Engineer: The target is the DNA-binding transcriptional regulator YafY, from unclassified Breznakia, possibly just one domain: MRKDYRFFKLTRIPDIEMIDEYFVRDIPENIFERSDDFEMEMIQVTLLFDVSMRTRVFEKFEEEDIQIKEEGIYVYTEMPNNDLLDSYILSCGDKVKVITPDVVRTRIIEKAKKLLEKYNI

The starting nanobody, numbered sequentially along its chain, is: EVQLVESGGGLVQPGGSLRLSCVGSGRFFNYPKVGWYRQAPGQEPEFLARITYLGRTHYADSVKGRFTISRDLAKSTVYLQMDYLKPEDTAVYYCNARRWFFDDEAWGQGTQVTVSS

Predicted complex (target, then binder):
Amino acid sequence: MRKDYRFFKLTRIPDIEMIDEYFVRDIPENIFERSDDFEMEMIQVTLLFDVSMRTRVFEKFEEEDIQIKEEGIYVYTEMPNNDLLDSYILSCGDKVKVITPDVVRTRIIEKAKKLLEKYNI
Amino acid sequence: EVQLVESGGGLVQPGGSLRLSCVGSGRFFNYPKVGWYRQAPGQEPEFLARITYLGRTHYADSVKGRFTISRDLAKSTVYLQMDYLKPEDTAVYYCNARRWFFDDEAWGQGTQVTVSS
């Protein structure tokens, strides 16, 4: 029931707003197809989500990867160690924090610093 | 784009064993999480087991201890070893592959498992 329920929710119907957001915030399908031509390095990641993200976290991650704690929602999962991961993390705004690994944390911090520089901060 | 083909189903006596295979082709590498589900007529699909790219496994309580999921990355194949089969395990068995970042998944056509007393 639980996993089938989640998979059924994955059949959402795209519209122009979803397609536009998909191209802007999600990497286009063509880019992923080109990425399929080489091995992706998978890495274990621990993410801490703000509790306001509960619905979105349960929509995106398997329940066995999710642990709800007092300070927020922990997700222990495997992700590609590349810009796809960074784009996902950044798409969550300030509602997610990378706990481990350090290589991902550092990369996100550097991208955030560069973003501030573009706004003369 | 990604295609999944299940095989290894068939007729088996109670207490017997079967090994199912799920062979992925096309862009299968982009679908690192592979799981097995089953559906009997008139029933909702039931999650059985999942394996991740790095080999972490998870099992439904109903099959834990009897079913074993495994993966051969070089052959793009995921297996479900089913031991101590019971008549209630009779169903069509499906493999499912999912991406990490997107609401995208692929399903195979299924393989029939019949456990006849």

Analyst: All structures and outcomes here are model predictions, plausible but untested by experiment.

Engineer: We begin with binder mutations L54Q and R98L. What do the original residues touch?

Analyst: In CDR2, L54 rests against target M42, I43 and E78, with a backbone hydrogen bond to E78. In CDR3, R98 forms a salt bridge with target E62. The variant ranks far lower and has no reliable pose. Losing hydrophobic packing, charge pairing or both could explain it.

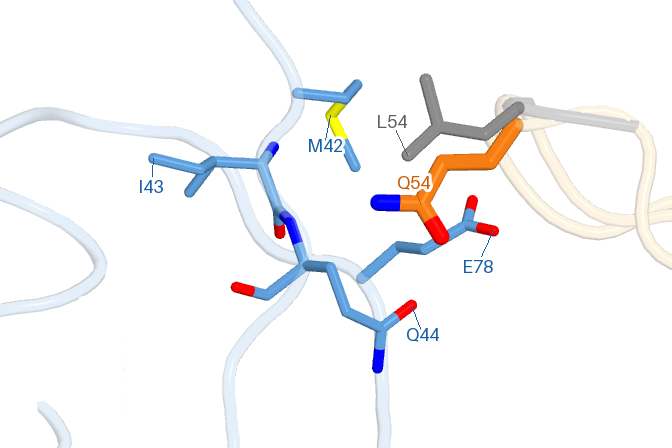
L54Q near target M42, I43 and E78, with old side chains gray, new ones orange and target residues blue. Only one of the repeated predictions is pictured each time, with dashes for its possible hydrogen bonds; the text goes by what most predictions agree on, which may be fewer bonds.

Engineer: What about N30F with F101A?

Analyst: N30 in CDR1 hydrogen-bonds to target D36, and F101 in CDR3 lies against target M79, P80, L84 and Y88. The ranking hardly moves. The pose shifts, and both replacements only graze the target. The contacts don't explain why these losses are tolerated.

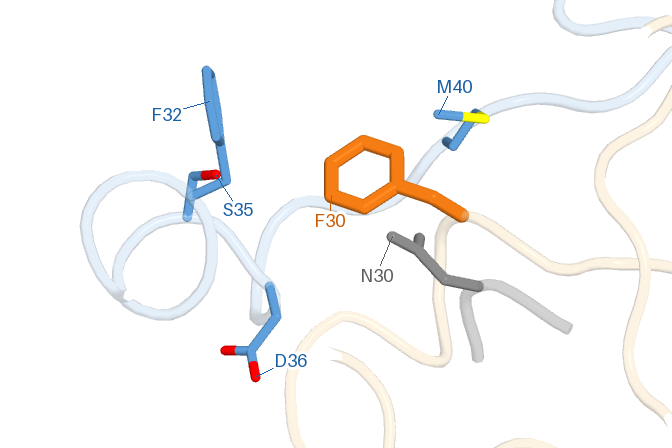
N30F beside target F32, S35 and D36.

Engineer: And F29Y with D103T?

Analyst: F29 contacts target E39 and M40, while D103 brushes target L10, R12, E59 and K60. The predicted effect is neutral. Y29 moves to target D36 and T103 settles against E59, apparently an even trade.

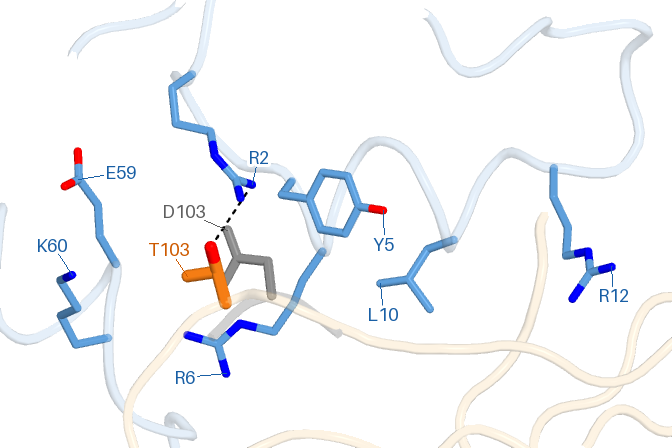
D103T near target L10, R12, E59 and K60.

Engineer: The next round pairs F29W with R98I.

Analyst: These replace the ring against target E39 and M40 and the arginine paired with E62. The predicted effect is strongly negative, with no dependable pose. Both variants lacking R98 fare badly, suggesting its charge matters, though each carries another mutation. The starting sequence remains the working design.

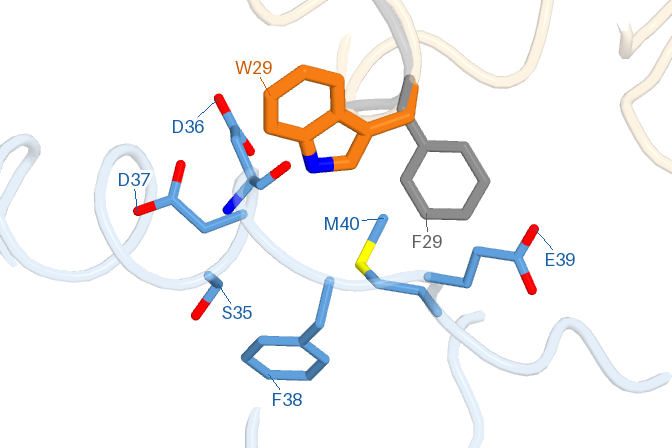
F29W near target E39 and M40.

Engineer: How do F101L and D104R fare?

Analyst: F101 occupies the target's hydrophobic patch around M79 and Y88, and D104 has no lasting contact. This pair ranks higher and becomes the working design. In a shifted pose, L101 meets target F61 and Y88, while R104 finds no stable partner. Leucine may fit better, or the added positive charge may suit this acidic surface.

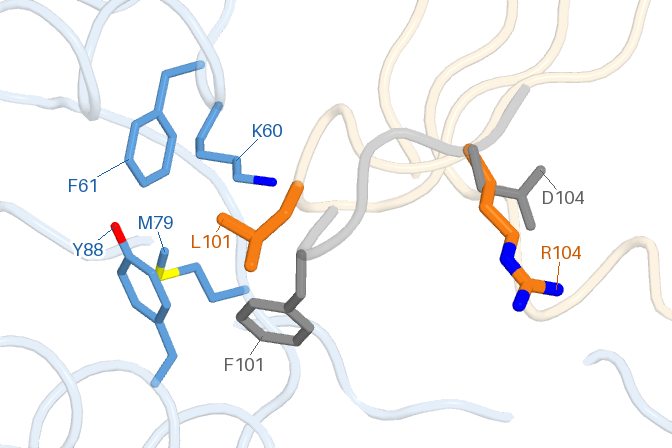
F101L and D104R, with target K60, F61, M79 and Y88.

Engineer: What does Y53Q do alone?

Analyst: Y53 in CDR2 leans on target M42 and hydrogen-bonds through its backbone to E78. The rank is essentially unchanged, so the mutation isn't kept. Glutamine preserves those contacts and adds a hydrogen bond to the target's M40 backbone, so the ring seems dispensable.

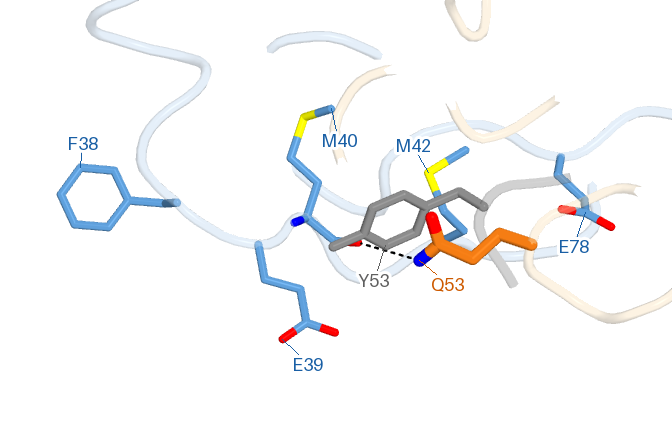
Y53Q beside target M40, M42 and E78.

Engineer: Suppose Y53Q comes with G55H?

Analyst: Y53 sits on target M42, and G55 has no regular partner. The result is level with the working design, which stays. Q53 touches target E39, M40 and M42, while H55 stays unengaged and probably contributes little.

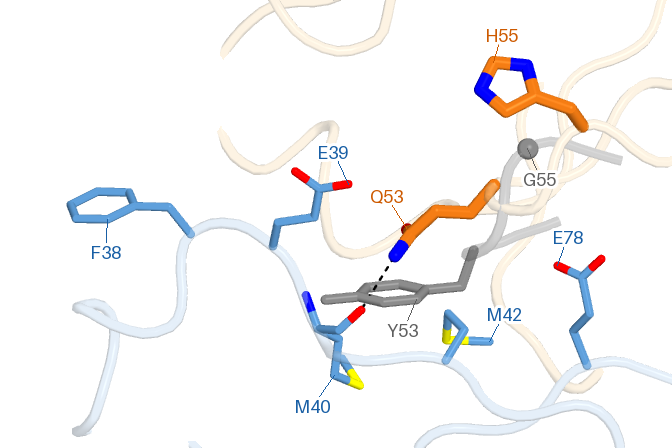
Y53Q and G55H, with target E39, M40 and M42.

Engineer: And Y53Q with P32H?

Analyst: Both P32, in CDR1, and Y53 contact target M42. The predicted effect is positive, and both mutations carry forward. Q53 retains the tyrosine's contacts and H32 makes no steady ones, but binder F28 now reaches target E29 and F32. Since Y53Q alone is neutral, replacing proline probably matters, perhaps by letting CDR1 rearrange.

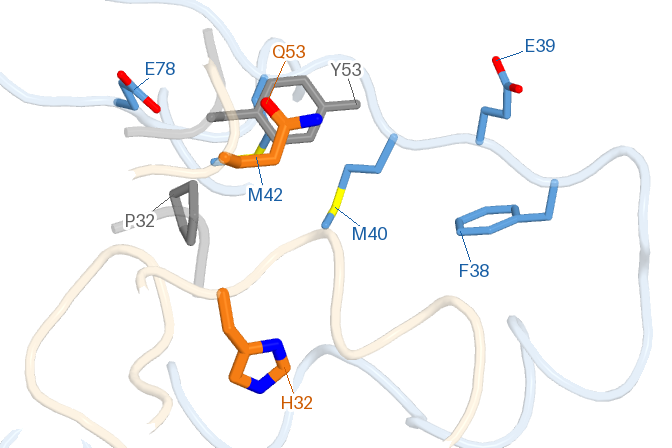
Y53Q and P32H, with target M40, M42 and E78.

Engineer: What happens with T52H?

Analyst: T52 in CDR2 touches and hydrogen-bonds to target E78. Histidine ranks higher and joins the working design. It hydrogen-bonds to target E64 instead, and the pose adjusts, bringing binder F28 against target E33. Its longer reach may suit this cluster of carboxylates.

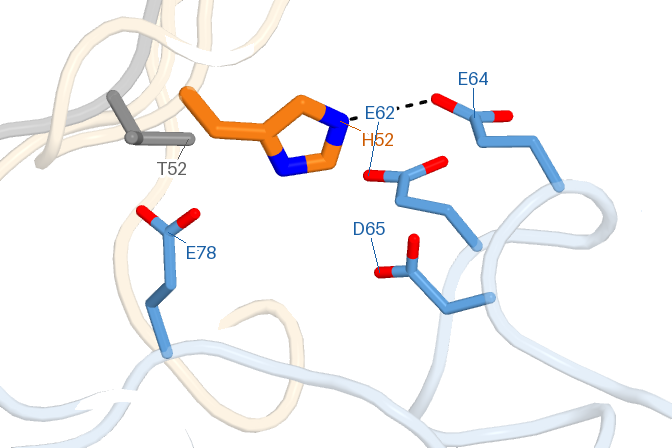
T52H among target E62, E64, D65 and E78.

Engineer: Then come N30R and F102G.

Analyst: N30 has no consistent contact by now, and F102 lies along target E59 through E62. Together they have a positive predicted effect and are adopted. R30 forms a salt bridge with target E39, and G102 makes a backbone-to-backbone hydrogen bond with target K60. Charge pairing and a closer CDR3 approach could both help, but this round cannot separate them.

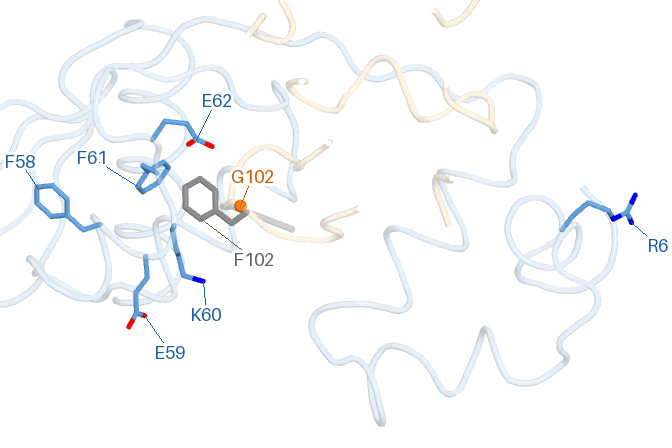
F102G alongside target E59, K60, F61 and E62.

Engineer: How about R30L with R104K?

Analyst: R30 pairs with target E39, and R104 just skims target E29. The variant ranks lower. L30 only grazes target M42, K104 has no steady contact, and G102 loses its backbone bond. The missing salt bridge is a plausible cause, though the lysine may contribute.

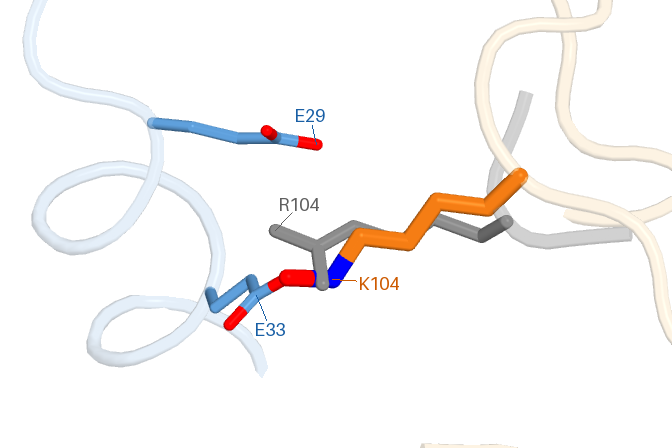
R104K near target E29 and E33.

Engineer: What do L54N and R99H bring?

Analyst: L54 covers target M42, I43 and E78, whereas R99 lightly touches target E29. The rank falls sharply. N54 hydrogen-bonds to E78 but leaves M42 and I43, and H99 has no stable partner. New polar contacts apparently cannot make up for the lost packing, although R99H may share responsibility.

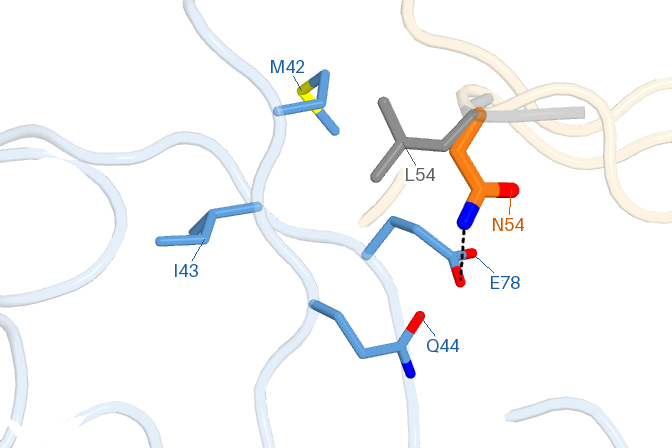
L54N beside target M42, I43 and E78.

Engineer: And L54I with R56V?

Analyst: L54 has that same site, and nearby R56 forms salt bridges with target D65 and E78. A large negative effect is predicted, and no trustworthy pose emerges. Isoleucine is still hydrophobic, so its different branching, the lost arginine charge or both may be responsible.

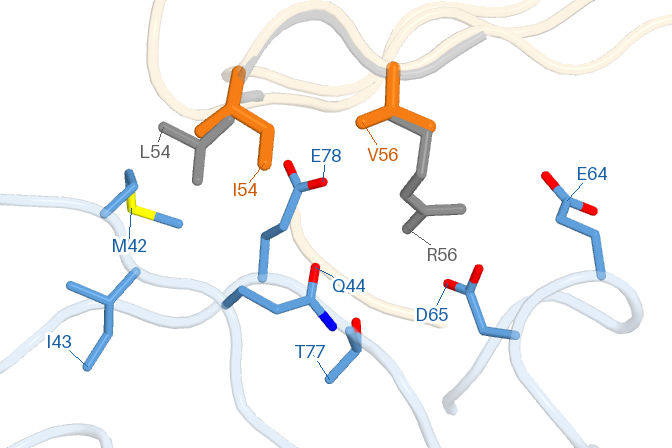
L54I and R56V, with target M42, I43, D65 and E78.

Engineer: This round combines F28Y and L101Y.

Analyst: F28 rests on target F32 and E33, and L101 on target F61, M79 and Y88. The pair ranks much lower. Y28 moves to target F38 and Y101 to L84, while R30's salt bridge and G102's backbone bond disappear. The larger, more polar side chains may fit the original sites poorly.

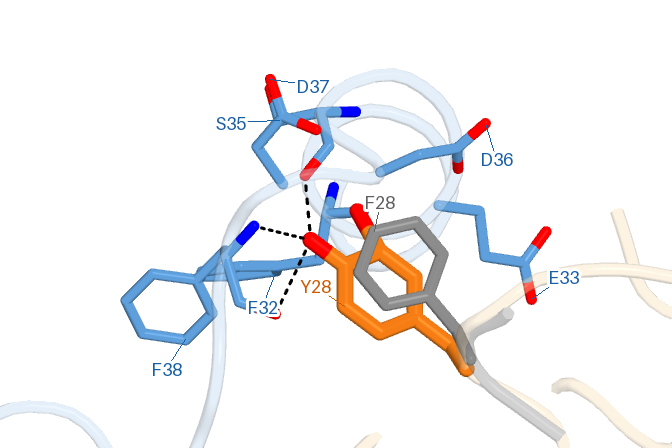
F28Y near target F32, E33 and F38.

Engineer: What of R30Y with Q53Y?

Analyst: R30 pairs with target E39, and Q53 contacts target M42 and E78. Here the predicted effect is heavily negative. Y30 scarcely reaches target M40 and M42, while Y53 keeps the glutamine's contacts. Tyrosine and glutamine ranked alike at 53 earlier, so R30Y is the likelier cause, though the surroundings have since changed.

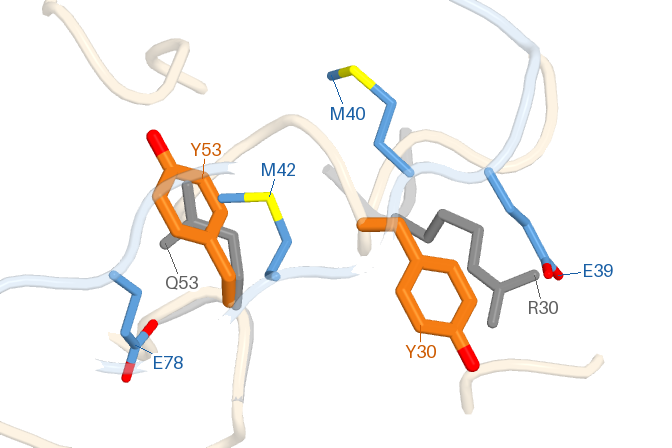
Q53Y and R30Y, with target E39, M40, M42 and E78.

Engineer: What does G102Y do by itself?

Analyst: G102 hydrogen-bonds to the target's K60 backbone. Tyrosine ranks lower, so glycine stays. Y102 lies against K60 but loses that bond, suggesting that a bulky ring keeps the backbones apart.

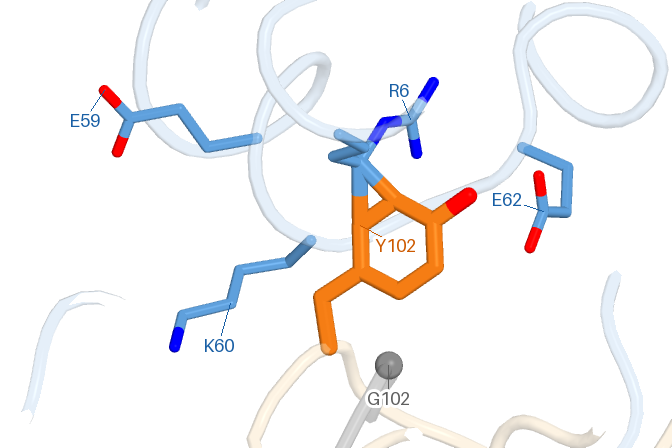
G102Y beside target E59, K60 and E62.

Engineer: Which design comes out best overall?

Analyst: The one carrying N30R, P32H, T52H, Y53Q, F101L, F102G and D104R. It ranks far higher than the start, and its interface is predicted with confidence: EVQLVESGGGLVQPGGSLRLSCVGSGRFFRYHKVGWYRQAPGQEPEFLARIHQLGRTHYADSVKGRFTISRDLAKSTVYLQMDYLKPEDTAVYYCNARRWLGDREAWGQGTQVTVSS

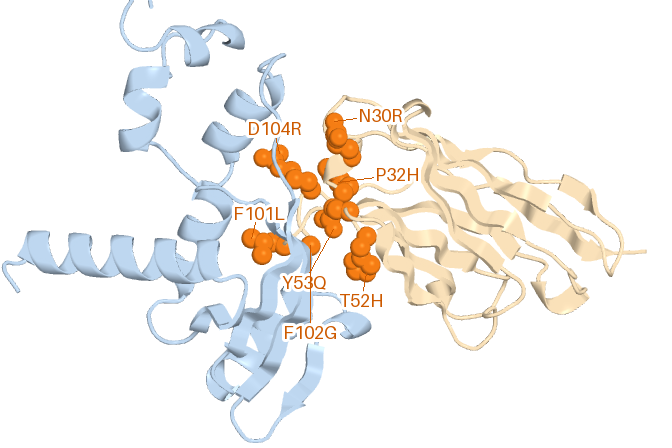
The whole final complex, with the target pale blue, the binder pale orange and side chains that differ from the start as orange spheres.

Engineer: What does this target want from a binder?

Analyst: The predictions favor positive and hydrogen-bonding side chains facing its acidic residues. Binder K33, R50 and R98 pair with target E62, R50 and H52 engage E64, R56 pairs with D65 and E78, and R30 with E39.

They also favor well-fitted hydrophobic groups: binder L54 on target M42 and I43, F28 on F32, W100 on M40, M79, P80 and L84, and L101 on F61, M79 and Y88. Binder Y31 adds packing on target M40 and M42. Glycine at binder position 102 appears to allow backbone pairing with target K60, and histidine seems preferable to proline at 32.

The predictions argue against a bulky ring at 102, uncharged replacements for R30, R56 or R98, changes to L54, and tyrosines at 28 and 101 together. Only the first of these is isolated by a single mutation, so the others are less certain.